How do you cover a surface that is greasy at one end and charged at the other? That is the problem posed by this Hpt domain-containing protein from Deferribacterales, whose helices display leucine and tyrosines beside arginines, lysine and glutamates.

The target sequence is: METVFIKVDKALLPYAQGYIEHVRKVCSDIVFLASNGGFEDIALLAHRMKGEGGAYGLDEVSAAGREIMNLTEAGDTEGLKSRALSLSLYLDRVKVI

We start from this 88-residue minibinder: MVIIINMKIKTLEELLEVSKEISEELLPEYFEGLTLDDVKFDAYSHDIDGAKIRIVDVFLKSDDDDDDVLFVIISIEDKLLVFINENN

Folding the sequences together gives this model.
């Protein structure tokens, strides 16, 4: 499990760790929503991750957002849970610089 | 590319209004041929460590898979940060 170093714009650096914690909560919410048929809510969360990730230099968050949108359209509950978990594990490896 | 503007935003509605003004100026400069009629806005907020962070995503109106976020405008404290996605 290699550490991922993410360079963050100076203006956002003080908030980057808080954003990572926010995305971690979003991953947890997606797992819950996928189990409870909340696909419309998942799609909104995924859309916002897709847009936000690049601002923080977190291209993996943007990629996950895109993939989760596709999985939501397919109704793939197990895929949604798996992708949310993999994103959460990725975030555990991130160190902002 | 990031543009930093000193401005204090107090509400999400205020940020949305300002974001439309910023987009109207920046669309022709950074995305040839685009106007406000070509884009959608998604405005929302987070609470992070007691700070209210307000975001507006500016992205293309499209019937297709819409992966083209053009700007992300983030309001934090007394600053607006405008992130311009210049990928082609």
């Amino acid at each position: 499990m290699e550490t991922v170093f993410i360079k963050v714009d100076k203006a956002l650096l003080p908030y980057a760790q808080g954003y990572i914690e926010h995305v971690r909560k979003v991953c947890s919410d997606i797992v819950f929503l996928a189990s409870n048929g909340g696909f419309e809510d998942i799609a909104l969360l995924a859309h916002r991750m897709k847009g936000e990730g690049g601002a923080y230099g977190l291209d993996e968050v943007s990629a996950a957002g895109r993939e989760i949108m596709n999985l939501t359209e397919a109704g793939d509950t197990e895929g949604l849970k798996s992708r949310a978990l993999s994103l959460s594990l990725y975030l555990d490896r991130v160190k902002v610089i | 590319m990031v543009i930093i503007i000193n401005m204090k935003i107090k509400t999400l509605e205020e940020l949305l209004e300002v974001s439309k003004e910023i987009s109207e100026e920046l669309l022709p400069e950074y995305f040839e041929g685009l106007t406000l009629d070509d884009v959608k806005f998604d405005a929302y907020s987070h609470d992070i460590d007691g700070a209210k962070i307000r975001i507006v995503d500016v992205f293309l109106k499209s019937d297709d898979d819409d992966d083209d976020v053009l700007f992300v405008i983030i309001s934090i404290e007394d600053k607006l940060l405008v992130f311009i996605n210049e990928n082609n």

Every structure and outcome here is computed, by predicting the complex and assessing its interface, and none is measured.

The binder lays a sheet across the helices. Its I74, I76 and F83 meet target L12, its Y44 and H46 hydrogen-bond to target E52, and its D42 and D67 pair with target R48 and K50, respectively. This is our first baseline, meaning the best design so far.

We begin with I76L and F83V, and the design is predicted to bind much worse. On neighbouring strands, binder L76 still reaches target Y15 and binder V83 still reaches target A55, but both lose target L12, as does binder I74. Uncovering that leucine probably costs hydrophobic burial. Binder H46 also loses its hydrogen bond to target E52.

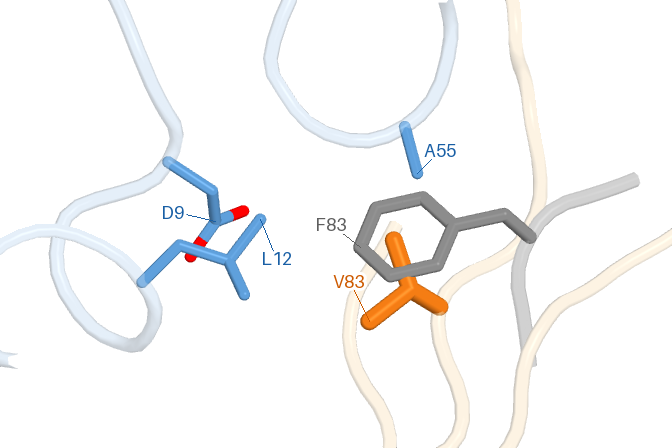
F83V beside target D9, L12 and A55, with the old side chain gray, the new one orange and the target's residues blue. Each close-up shows one of several predicted models, with close polar atoms joined by dashes; the discussion ignores those that don't recur across predictions.

Next come Y44E and E77F, which are expected to reduce affinity sharply. Binder Y44 normally lies against target R48 and E52, while loop residue 77 only grazes target Y15. The variant cannot be placed reliably, so repulsion between the new glutamate and target E52 is only a plausible explanation.

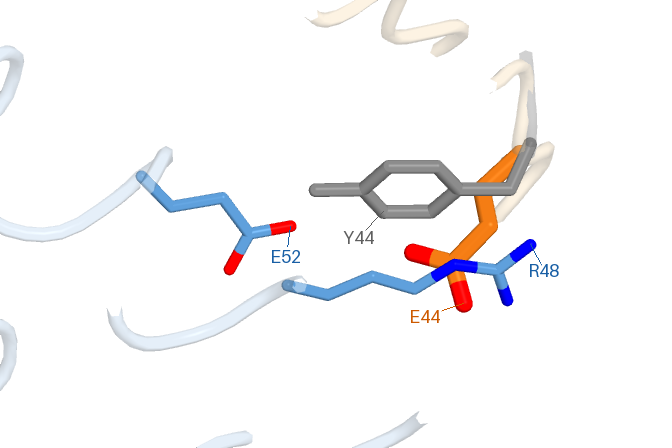
Y44E, laid onto the earlier design's pose, with target R48 and E52.

With V72R and I76P, both in the fourth strand, predicted binding is far worse. The original side chains cover target G51, L12 and Y15, and no trustworthy arrangement emerges for their replacements. Arginine may be too bulky against the glycine, and proline, lacking a backbone NH, may disrupt the sheet.

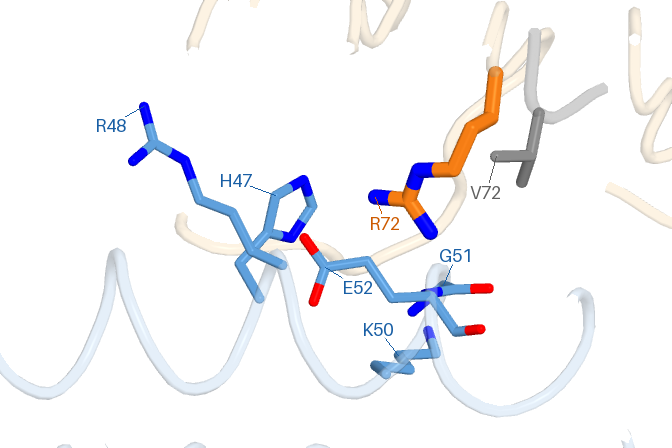
V72R with target H47, R48, K50, G51 and E52.

What about Y44K with D57E? This design is also predicted to bind much worse. It gives up the ring lying on target R48 and E52, and lengthens a third-strand acid that skims target H47, R48 and G51. The resulting complex is too uncertain to tell us where either side chain goes.

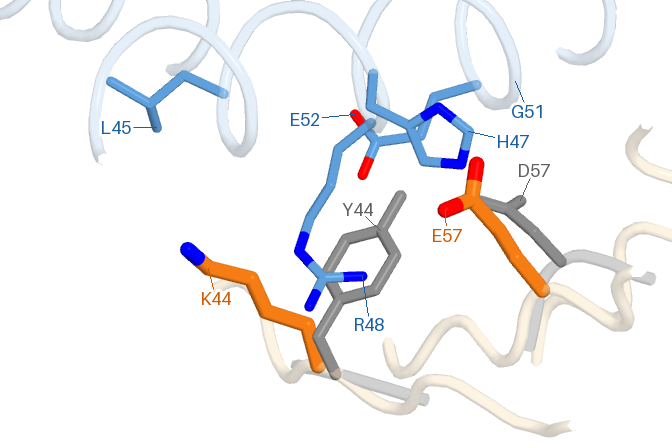
Y44K and D57E with target L45, H47, R48, G51 and E52.

Pairing D42E with I76F is expected to reduce affinity greatly. Both mutations keep the chemical class but add size, one at the salt bridge to target R48, the other against target L12 and Y15. Perhaps these sites have little spare room, though again we have no dependable model of the new contacts.

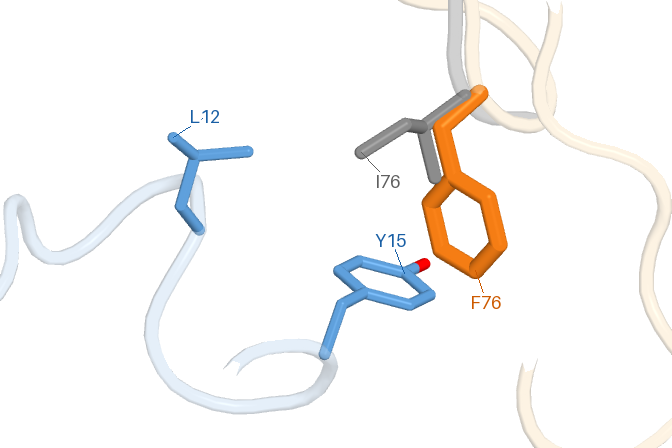
I76F, superimposed on the earlier design's pose, with target L12 and Y15.

Now D57N and D66N turn acids into amides, and the design is predicted to bind better. Binder residue 57 stays in light contact around target G51, now brushing E52 too, where removing a negative charge may ease repulsion. In the binder's loop, D66 hardly reaches target K50, whereas N66 hydrogen-bonds to target K50, N70 and the R66 backbone, and rests on target M69. Either mutation could be responsible, and both enter the baseline.

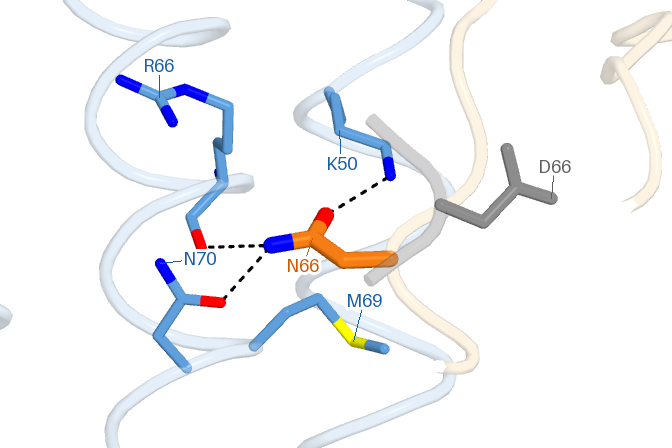
D66N, with the old binder laid onto the new pose, beside target K50, R66, M69 and N70.

Adding F71S and V72S is expected to enhance affinity. Binder position 71 has no lasting target contact either way, and S72 only skims target G51 and E52, where valine sat against the glycine. Binder F59 now settles onto that glycine, so a smaller neighbour may let the sheet seat differently. We carry both serines forward.

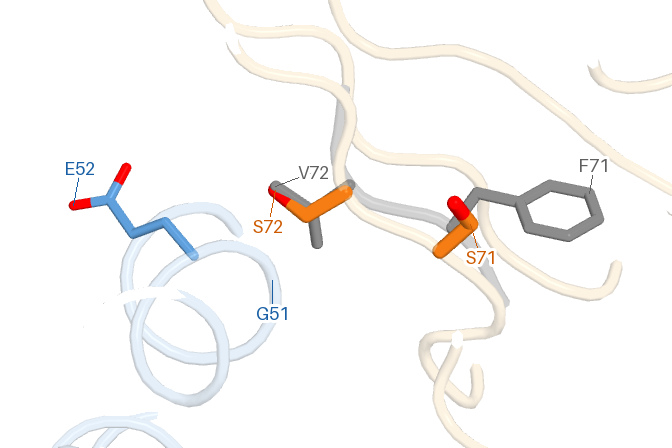
V72S and F71S with target G51 and E52.

From this new baseline, N57Q with D67W is predicted to bind far worse. Binder Q57 keeps asparagine's contact with target G51 and adds hydrogen bonds to target H47 and the R48 backbone, while the loop tryptophan adds packing against target H47 and M69. But binder F59 leaves target K50 and G51, and binder N66 loses its bond to that lysine. The larger side chains seem to displace more than they contribute.

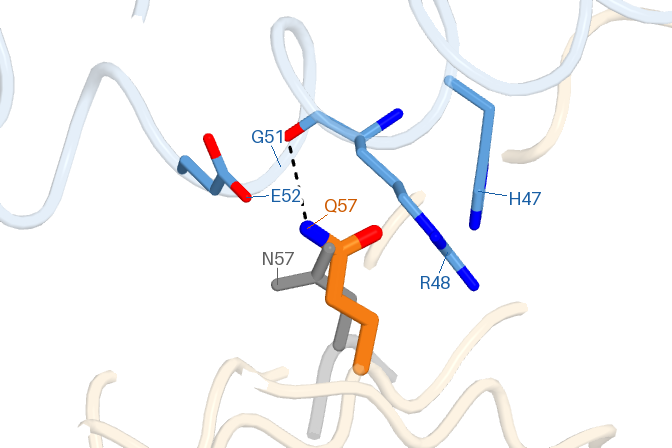
N57Q among target H47, R48, G51 and E52.

A large drop in affinity is expected for Y44H with N66Q. The histidine keeps tyrosine's hydrogen bond to target E52 but no longer packs against that residue. The glutamine holds target N70 while letting go of K50, R66 and M69. Similar polar groups, it appears, cannot make up for a different size and reach.

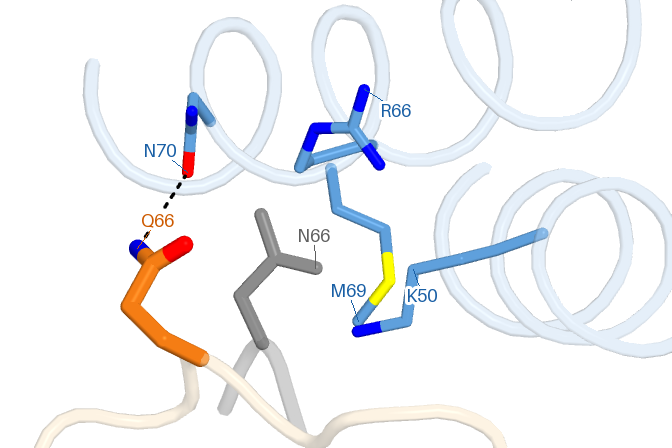
N66Q with target K50, R66, M69 and N70.

Take H46I and N66F: this design is predicted to bind much worse. Isoleucine preserves the second strand's contact with target H22 but cannot hydrogen-bond to target E52. Phenylalanine abandons the loop's polar network around target K50 for target H47, and binder N57 and F59 come off target G51. Lost polar pairing is a likely cost.

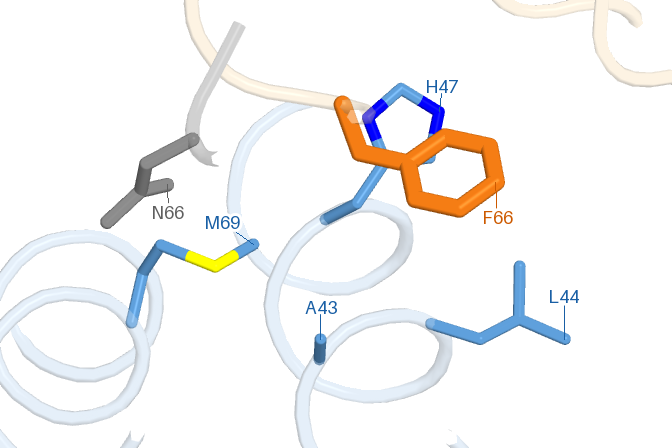
N66F, with the old binder laid onto the new pose, near target A43, L44, H47 and M69.

The loop mutations D65Q and E77K leave predicted binding about the same. The first removes an acid close to target E73, and the second trades a hydrogen bond with target Y15 for a glancing contact. The effects may cancel, or both may be small. We keep the baseline.

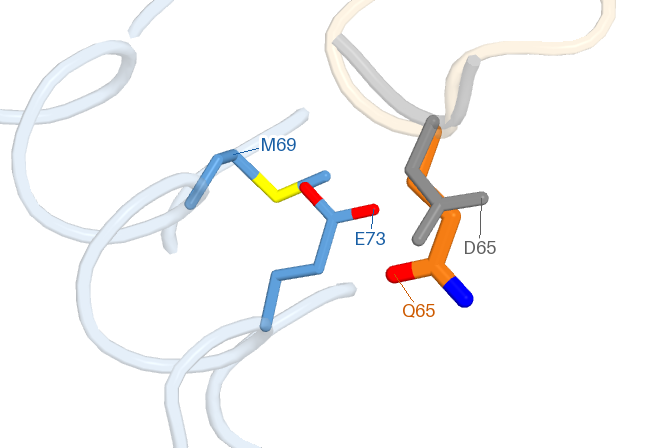
D65Q with target M69 and E73.

Y44R together with D67N is expected to reduce affinity severely. In the baseline, binder D67 makes a backbone hydrogen bond with target K50, and the tyrosine spans target R48 and E52. Arginine might suit that glutamate yet repel the target's arginine, but the prediction offers no reliable placement to check.

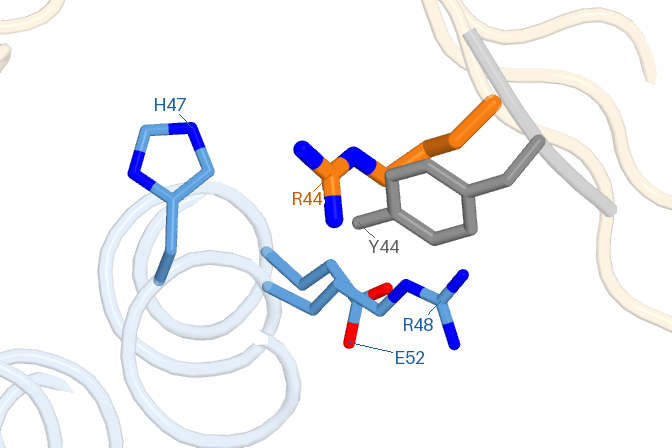
Y44R with target H47, R48 and E52.

The design carrying F59Y and E77L is predicted to bind worse. On the third strand, tyrosine gains hydrogen bonds to target H47 but loses phenylalanine's packing on target K50. Leucine cannot keep glutamate's bond to target Y15, and binder N66 parts from target R66. The new bonds apparently fail to repay these losses.

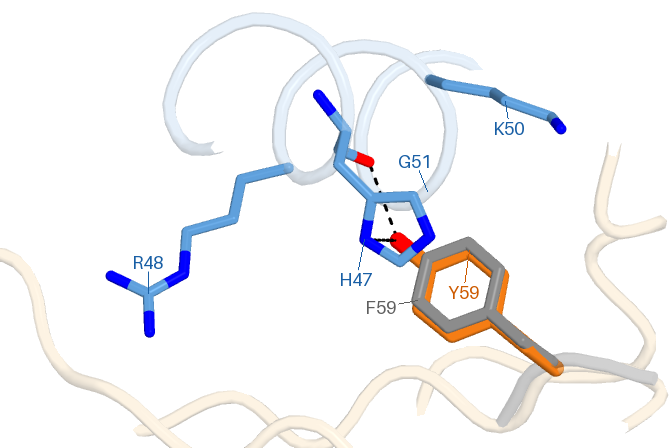
F59Y with target H47, R48, K50 and G51.

For D42E with N57D, the expected reduction in affinity is large. The longer acid at binder position 42 hydrogen-bonds to target H47 instead of forming the salt bridge with target R48. Binder D57 still lies on target G51, but returns a negative charge to the neighbourhood of target E52. Either could hurt.

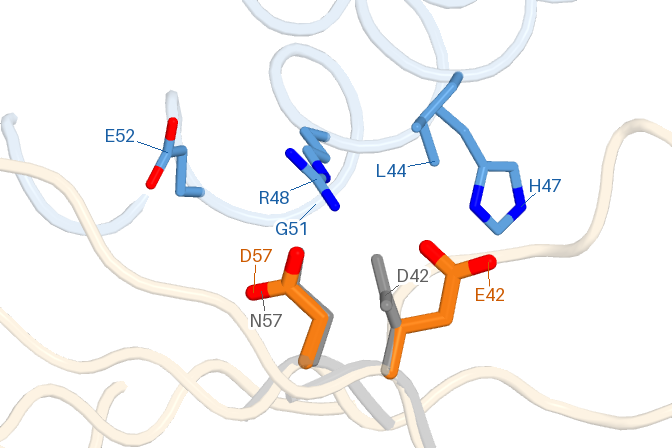
D42E and N57D with target L44, H47, R48, G51 and E52.

Now consider D63P and N66D, a design predicted to bind better. Binder position 66 regains its original aspartate, exchanging neutral hydrogen bonds for salt bridges with target K50 and R66. Binder position 63 makes no steady contact before or after, though proline may stiffen the loop. Since the same aspartate hardly engages the target in the starting design, its value probably depends on its surroundings. This becomes the baseline.

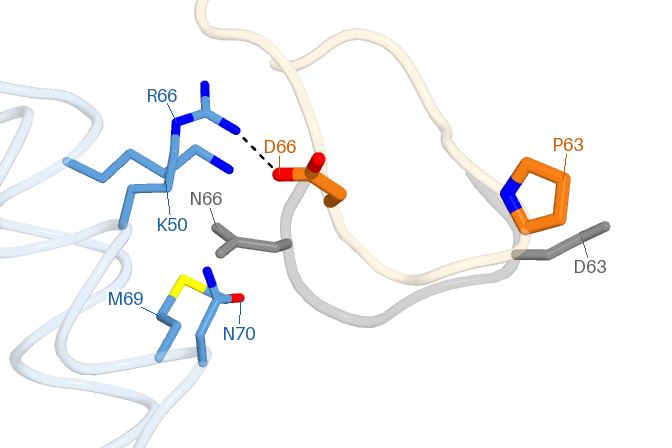
N66D and D63P with target K50, R66, M69 and N70.

Against it, H46M with D64G is predicted to bind far worse. Methionine touches target H22 and E52 but loses histidine's hydrogen bond to E52 and its packing on target Y19. Binder position 64 has no persistent contact either way, yet glycine may loosen the loop, and binder D66 does lose its salt bridge to target K50.

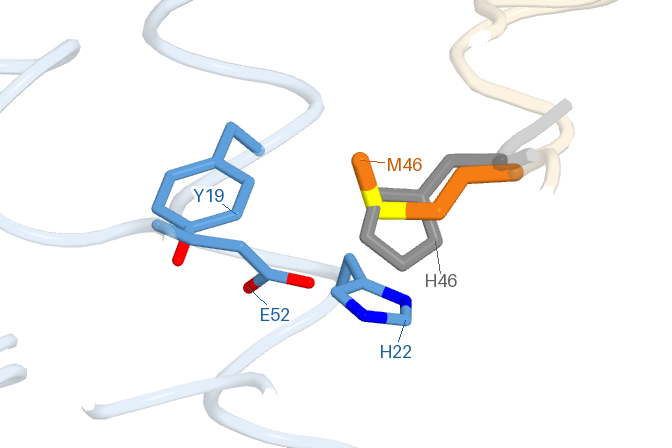
H46M with target Y19, H22 and E52.

Combining H46M with I22F is expected to reduce affinity. Position 22, in the binder's helix, stays out of the interface. Methionine here rests against target Y19, H22 and E52, so the packing survives without histidine's hydrogen bond. Binder Y44 also loses its bond to the backbone of target R48.

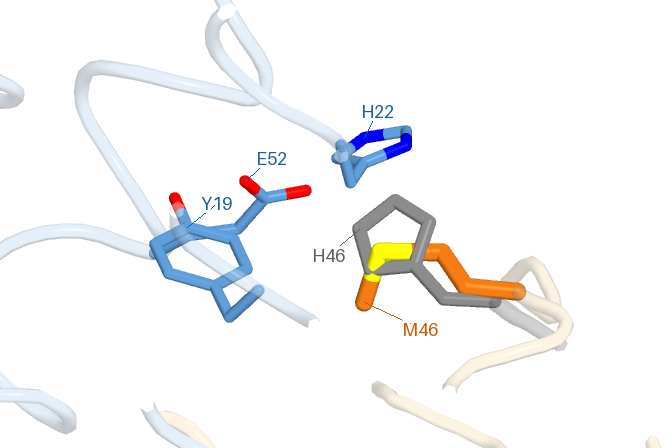
H46M beside target Y19, H22 and E52.

With R54K as its partner, H46M is again predicted to bind worse. Neither side chain at binder position 54, on the third strand, holds onto the target, and methionine again packs while the same hydrogen bonds disappear. H46M never appears alone, but the repeated pattern suggests that histidine's polar ring matters.

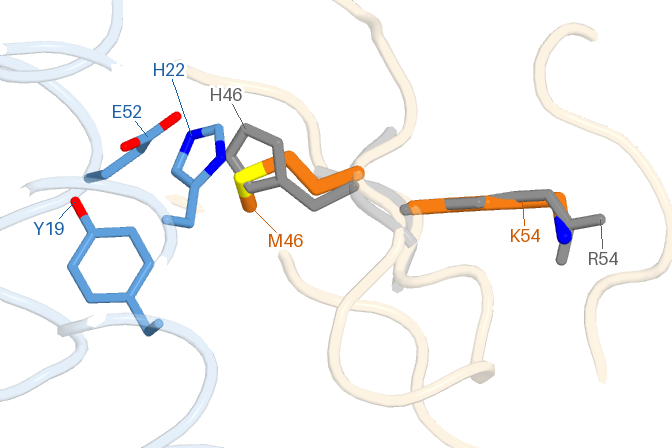
H46M and R54K with target Y19, H22 and E52.

The best design overall therefore carries D57N, D63P, F71S and V72S. It is predicted to bind far better than the start, with a confidently modelled interface.

Its sequence is: MVIIINMKIKTLEELLEVSKEISEELLPEYFEGLTLDDVKFDAYSHDIDGAKIRIVNVFLKSPDDDDDVLSSIISIEDKLLVFINENN

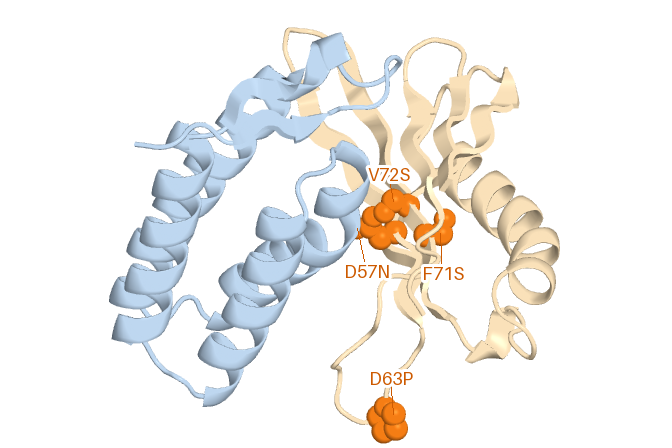
The final complex, with the target pale blue, the binder pale orange and side chains that differ from the start as orange spheres.

So what does this target want? Our mutations come in pairs, so lessons about single positions are inferences. Over target L12 and Y15, the predictions favor a fitted hydrophobic cover from binder I48, A51, I53, I74, I76, L81 and F83. At target E52, they favor rings that both pack and hydrogen-bond, binder Y44 and H46, with the short acid D42 alongside to pair with target R48.

Around target G51, they favor the binder's neutral N57, its F59 ring and a small S72, which in the final model hydrogen-bonds to the glycine's backbone. For target K50 and R66, they favor an acidic binder loop, with D66 reaching both and D68 joining it at the arginine. They disfavor charged replacements for binder Y44, nonpolar ones for H46, a thinner hydrophobic cover, and larger side chains that win new contacts at the expense of existing ones.